# Fitting a minibinder to the loops of a PIN family toxin

How does a small helical protein grip a patch made mostly of loops, where charged groups sit beside oily side chains? Covering the oily parts is favorable, but any polar group that loses its water needs a new partner. That is the problem posed by this site on the PIN family toxin component of a toxin-antitoxin system from Roseomonas genomospecies 6.

Target sequence: MMDQILIDACLTPRLVAVAKARGVDATHVSFMGRAREADWDLMPFILGNDYVFVTNNRKDFLKEYAKQEIHNGLIIVIPQGEREDQEKHFTAALDFIEPLDDLVNKLVEVLEDGSVRMRDWTKDDHDPDYVYEPPKPGR

Starting minibinder, 63 residues: NNMTAAELLKKVKREIKKLPEEEYIPLYPKAKRQLLDMVLAGELTLAEFNEANKELVAIVKAA

Nothing here was measured: all structures and outcomes are computed predictions. The binder meets the target with its second and third helices. Each variant is built on the current lead, the best design so far, and compared with it.

## V39L+L40F

In the starting design, Val39 and Leu40 of helix 2 both rest against the target's Ile70. With both enlarged, predicted binding is weaker. No reliable bound arrangement emerges, so there are no new contacts to inspect, but the extra bulk may fit poorly around Ile70.

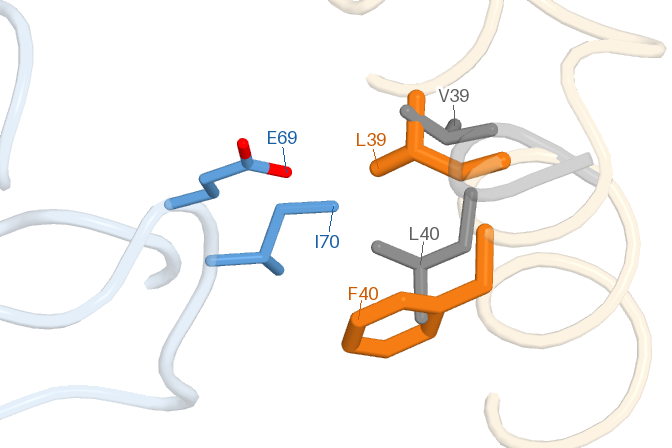
V39L+L40F beside target Glu69 and Ile70, with old side chains in gray, new ones in orange and target residues in blue. Here and below, any dashes link polar atoms that lie close in one sampled model; the text follows the consensus of the predictions, so the two can differ.

## L46Y+N53E

On binder helix 3, Leu46 grazes the target's Ile70, Val104 and Asn105, while Asn53 hydrogen-bonds to its Asp102. This variant is predicted to bind worse, and its placement is uncertain. A glutamate near Asp102 could be repelled, or the tyrosine could crowd the loops; the effects cannot be separated.

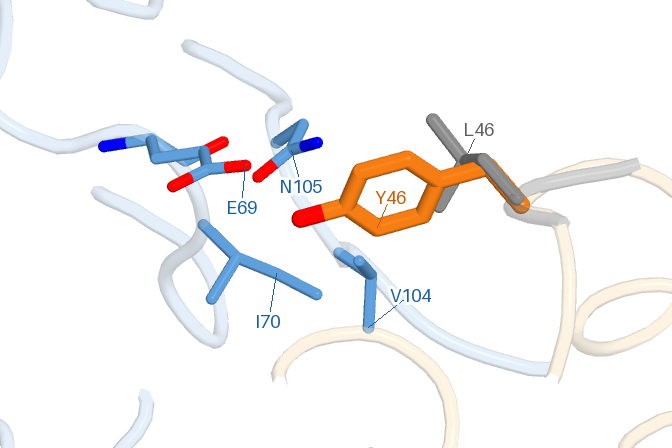
L46Y overlaid on the earlier design's pose, with target Glu69, Ile70, Val104 and Asn105.

## P29R

Pro29, in binder helix 2, has no lasting contact with the target. Computed binding goes up sharply with arginine here, and the variant becomes the current lead.

Arg29 forms a salt bridge with target Asp25, hydrogen-bonds to the backbone of Met2 and lies against Gln4. Elsewhere, binder Ile25 reaches Met2 and binder Lys61 pairs with target Asp101, though binder Tyr28 lets go of target Asp3. The likely gain is a long, positive side chain reaching an acid that had no partner.

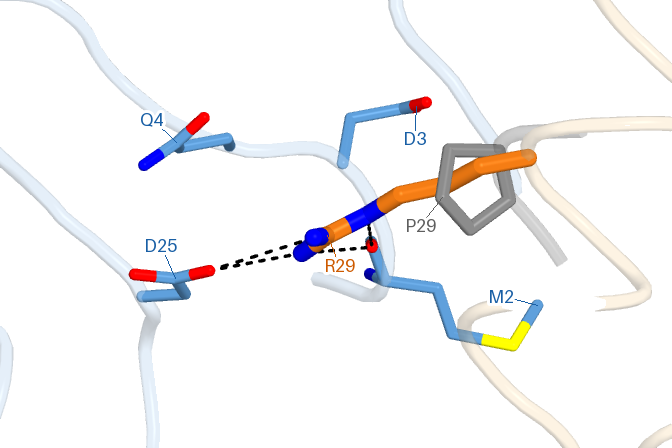
P29R with target Met2, Asp3, Gln4 and Asp25.

## I25R+V57T

Binder Ile25, a helical turn from Arg29, touches target Met2, and Val57 on helix 3 touches the target's Met2 and Asp101. Predicted binding is stronger, so both mutations carry forward.

Arg25 keeps the Met2 contact while adding a salt bridge to target Asp25 and a hydrogen bond to the backbone of target Gly23. Thr57 retains valine's partners. The new polar contacts are a plausible explanation, but this pair does not isolate either mutation.

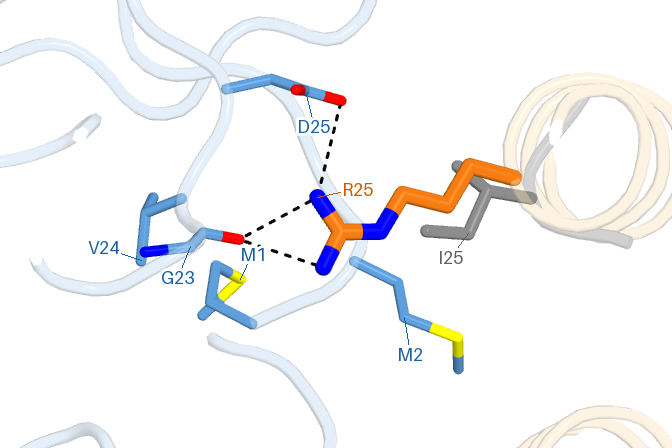
I25R with target Met1, Met2, Gly23, Val24 and Asp25.

## K32E+R33E

These mutations reverse neighboring charges on helix 2. Lys32 pairs with the target's Asp3 and hydrogen-bonds to its Asn72; Arg33 pairs with its Asp50 and bonds to its Leu47 backbone. The variant is predicted to bind far worse and finds no dependable position on the target. Placing acids opposite acids probably turns attraction into repulsion.

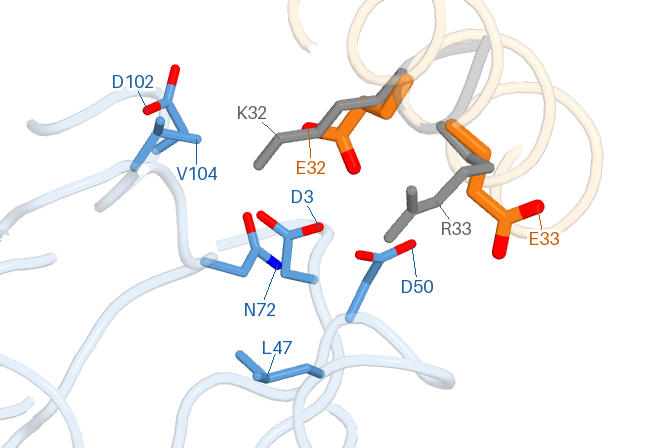
K32E+R33E overlaid on the earlier design's pose, with target Asp3, Leu47, Asp50 and Asn72.

## R25A

Alanine trims away the binder arginine that reaches the target's Met2, Gly23 and Asp25. Computed binding goes down. Ala25 only brushes Met2, the polar contacts disappear, and binder Thr57 also loses Met2. Because this mutation stands alone, it suggests that the Arg25 side chain contributes in its own right.

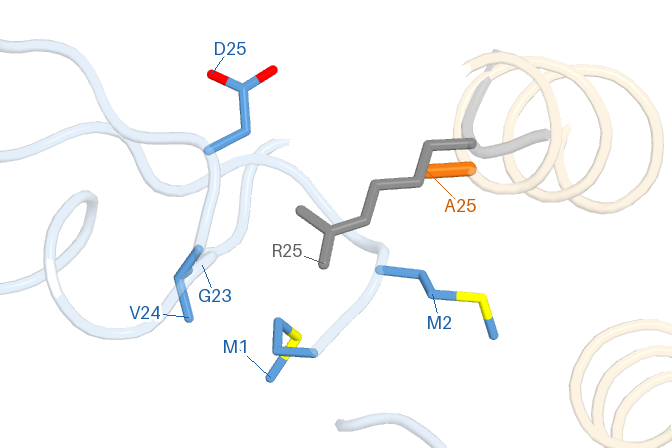
R25A with target Met2, Gly23 and Asp25.

## R25N+F49L

Here Arg25 becomes a shorter, neutral asparagine, and Phe49, which leans on target Val104 from helix 3, becomes leucine. The pair is predicted to bind worse.

Asn25 keeps target Met2 but loses Gly23 and Asp25, and Leu49 only skims the target's Ile70 and Val104. Binder Asn53 and Lys54 settle against target Asp102 and Asp101, respectively, apparently without making up for those losses.

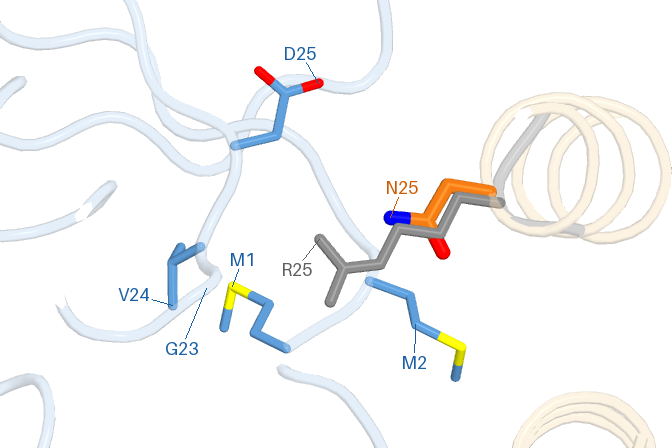
R25N with target Met2, Gly23 and Asp25.

## R25Y+T57N

Tyrosine replaces binder Arg25, a partner of target Asp25, and asparagine replaces Thr57, which touches the target's Met2 and Asp101. Predicted binding is much weaker.

Tyr25 holds only Met2, and Asn57 only Asp101. Binder Tyr28 regains target Asp3, but Arg29 loses its salt bridge and backbone hydrogen bond. The size of the drop may reflect this disturbance spreading to the neighboring arginine.

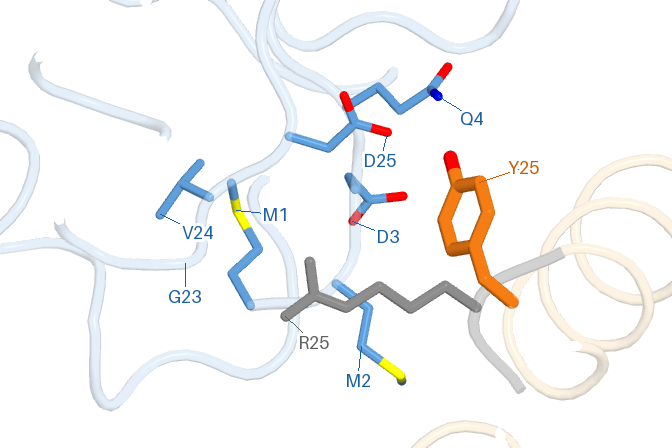
R25Y with target Met2, Asp3, Gln4, Gly23 and Asp25.

## Y28H+R29N

In the current lead, Tyr28 sits against target Met2, and Arg29 engages the target's Met2, Gln4 and Asp25. Computed binding falls steeply when both are replaced.

His28 has no stable partner, and Asn29 just grazes target Asp3. Binder Phe49 gains target Ile70, but Leu36 and Thr57 slip off the target's Val104 and Met2. Both replacements may be too short to bridge the gap, and asparagine also lacks the charge.

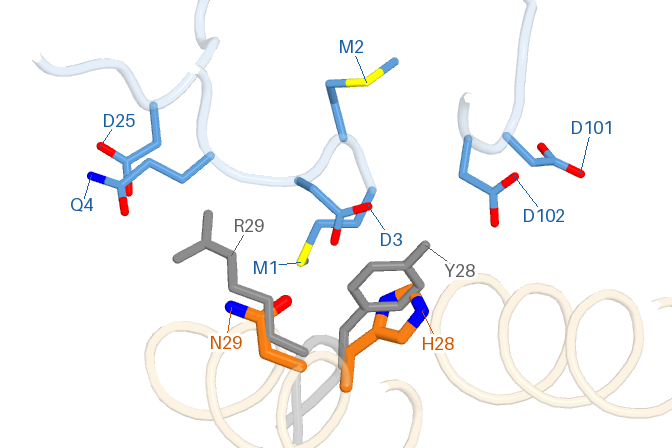
Y28H+R29N with target Met2, Asp3, Gln4 and Asp25.

## K32T

This time binder Lys32, the partner of target Asp3 and Asn72, changes alone to a neutral residue. The variant is predicted to bind far worse, with no trustworthy docking geometry. Threonine has neither lysine's reach nor its charge, and is less comfortable in a helix. Lys32 looks like an anchor, since removing it hurts even without charge reversal.

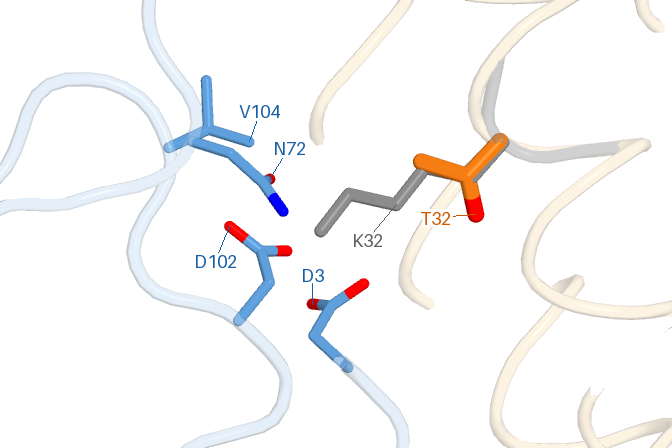
K32T overlaid on the earlier design's pose, with target Asp3, Asn72, Asp102 and Val104.

## Y28L+L46Q

Binder Tyr28 contacts target Met2, while Leu46 lightly touches the target's Ile70 and Asn105. With leucine and glutamine in their places, predicted binding is much weaker.

Leu28 still meets Met2, and Gln46 skims target Glu69 and Asn105. However, binder Arg25 loses Met2 and its salt bridge, and Leu36 leaves target Val104. The aromatic ring may help seat helix 2, although L46Q could share the blame.

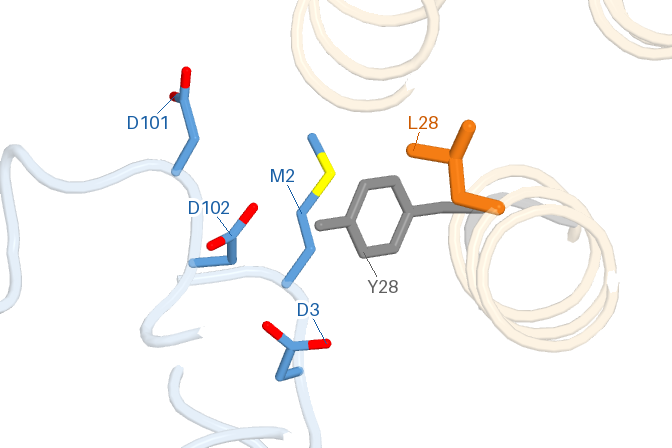
Y28L with target Met2, Asp3, Asp101 and Asp102.

## R25E

Glutamate reverses the charge of binder Arg25, which contacts target Met2, Gly23 and Asp25. Computed binding goes down a long way. Only the Met2 contact survives. Alanine at this position costs less, which suggests that repulsion from Asp25 adds to the price of the missing salt bridge.

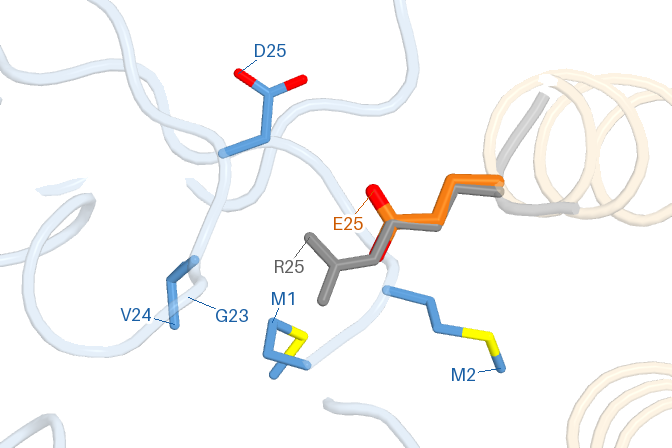
R25E with target Met2, Gly23 and Asp25.

## R29V

Binder Arg29, which spans target Met2, Gln4 and Asp25, becomes a compact valine. The result is predicted to bind much worse. Val29 scarcely reaches Met2, and binder Arg25 now lies against Asp25 without forming its salt bridge. The arginines seem to support each other around this acid.

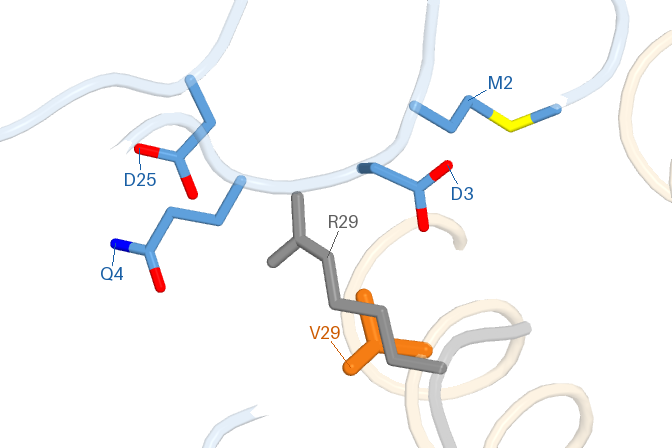
R29V with target Met2, Asp3, Gln4 and Asp25.

## N50R

Asn50, on binder helix 3, makes no consistent contact with the target. The arginine variant is predicted to bind better and takes over as the current lead.

Arg50 forms a salt bridge with target Asp102 and a hydrogen bond to the Val104 backbone. Binder Lys54 gains target Asp101, while Asn53 gives up its bond to Asp102. The new pairing probably outweighs both that loss and the nearby positive charge of target Lys106.

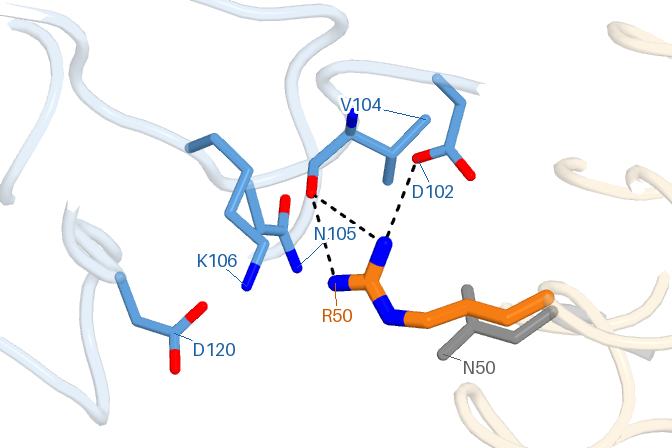
N50R with target Asp102, Val104, Asn105, Lys106 and Asp120.

## Y28R+R50Q

Binder Tyr28, beside target Met2, becomes arginine, while Arg50, bonded to target Asp102 and Val104, becomes glutamine. Predicted binding is far weaker.

Arg28 pairs with target Asp3 and hydrogen-bonds to the Met1 and Asp101 backbones, and binder Arg33, Leu46 and Phe49 also gain contacts. But Gln50 holds nothing steadily, Arg25 loses target Met2, and Arg29 loses Met2 and Gln4. With net charge unchanged, the placement of the arginines, or the missing ring, seems to matter more than the added contacts.

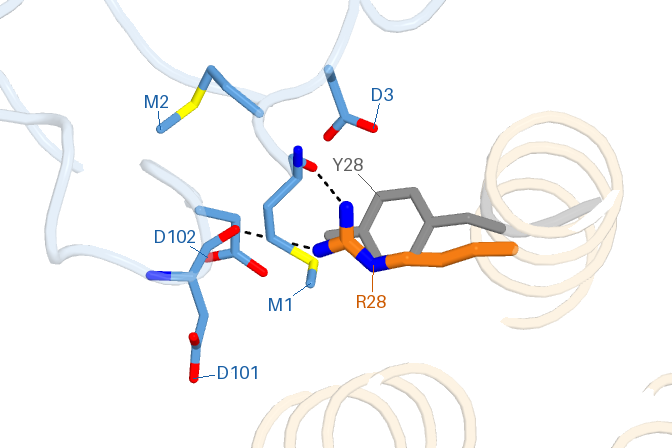
Y28R with target Met1, Met2, Asp3, Asp101 and Asp102.

## F49Q

Polar glutamine replaces the binder's Phe49 ring, which rests on target Val104. Computed binding is about the same, and the current lead keeps phenylalanine. Gln49 only brushes target Asp102 and Val104, while binder Lys32 and Asn53 pick up contacts with Asp102. Either these compensate, or the ring contributes little.

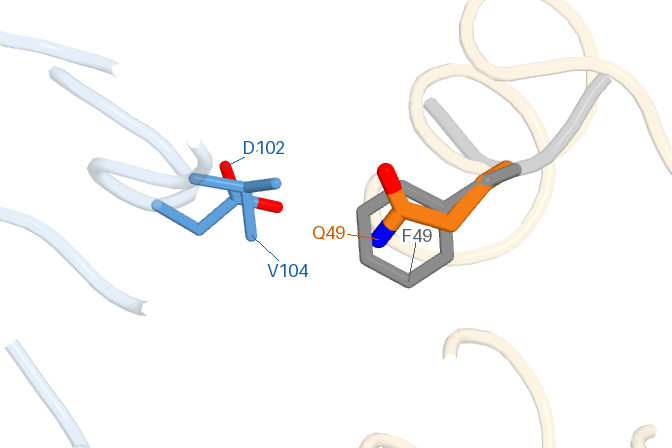
F49Q with target Asp102 and Val104.

## L40Y

Leu40 on helix 2 nestles against the target's Glu69 and Ile70. With tyrosine here, the design is predicted to bind far worse. Tyr40 keeps Ile70 but loses Glu69, and binder Asn53 regains its hydrogen bond to target Asp102. These modest shifts do not explain so large a drop, though a poor fit for aromatic rings would agree with V39L+L40F.

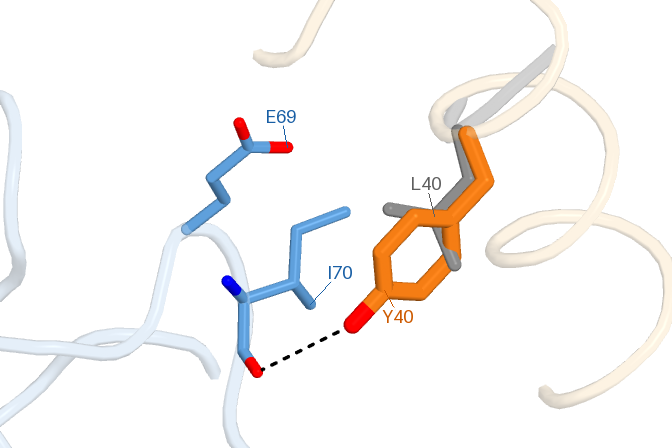
L40Y with target Glu69 and Ile70.

## I25R+P29R+N50R+V57T

The best design overall carries these four mutations. It is predicted to bind far better than the start, with a confidently modelled interface.

Final sequence: NNMTAAELLKKVKREIKKLPEEEYRPLYRKAKRQLLDMVLAGELTLAEFREANKELTAIVKAA

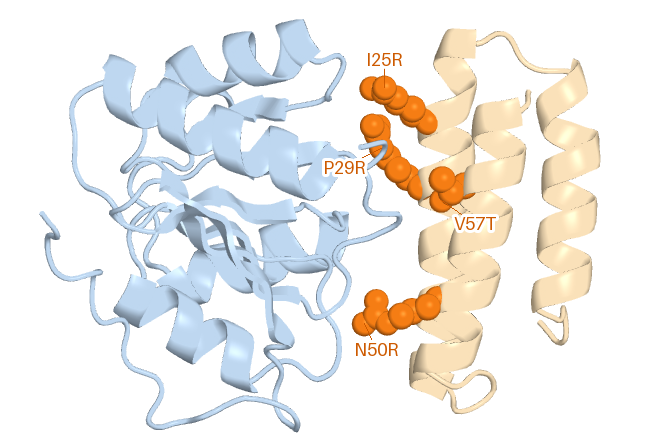
The final complex, with the target in pale blue, the binder in pale orange and the side chains of I25R+P29R+N50R+V57T as orange spheres.

## What this target wants from a binder

The predictions favor long, positive side chains placed where they can reach the target's aspartates. Binder Arg25 and Arg29 share target Asp25, and Arg50 takes Asp102; each also hydrogen-bonds to the target's backbone, which loops often leave accessible. Binder Lys32 should stay opposite Asp3 and Asn72. Arg33 pairs with target Asp50, though it is never tested alone.

Around these charges, the favored design covers the target's oily spots: binder Tyr28, Thr57 and Val60 on Met2, Leu36 on Val104, and Val39 and Leu40 on Ile70. Position 40 does better with leucine than with a bulky ring. Tyr28 looks worth keeping, although every change there comes with a second mutation, while position 49 tolerates glutamine.

The predictions argue against acidic residues facing the aspartates, neutral replacements at binder positions 25, 29 and 32, and new contacts that come at the expense of the network around target Met2 and Asp25.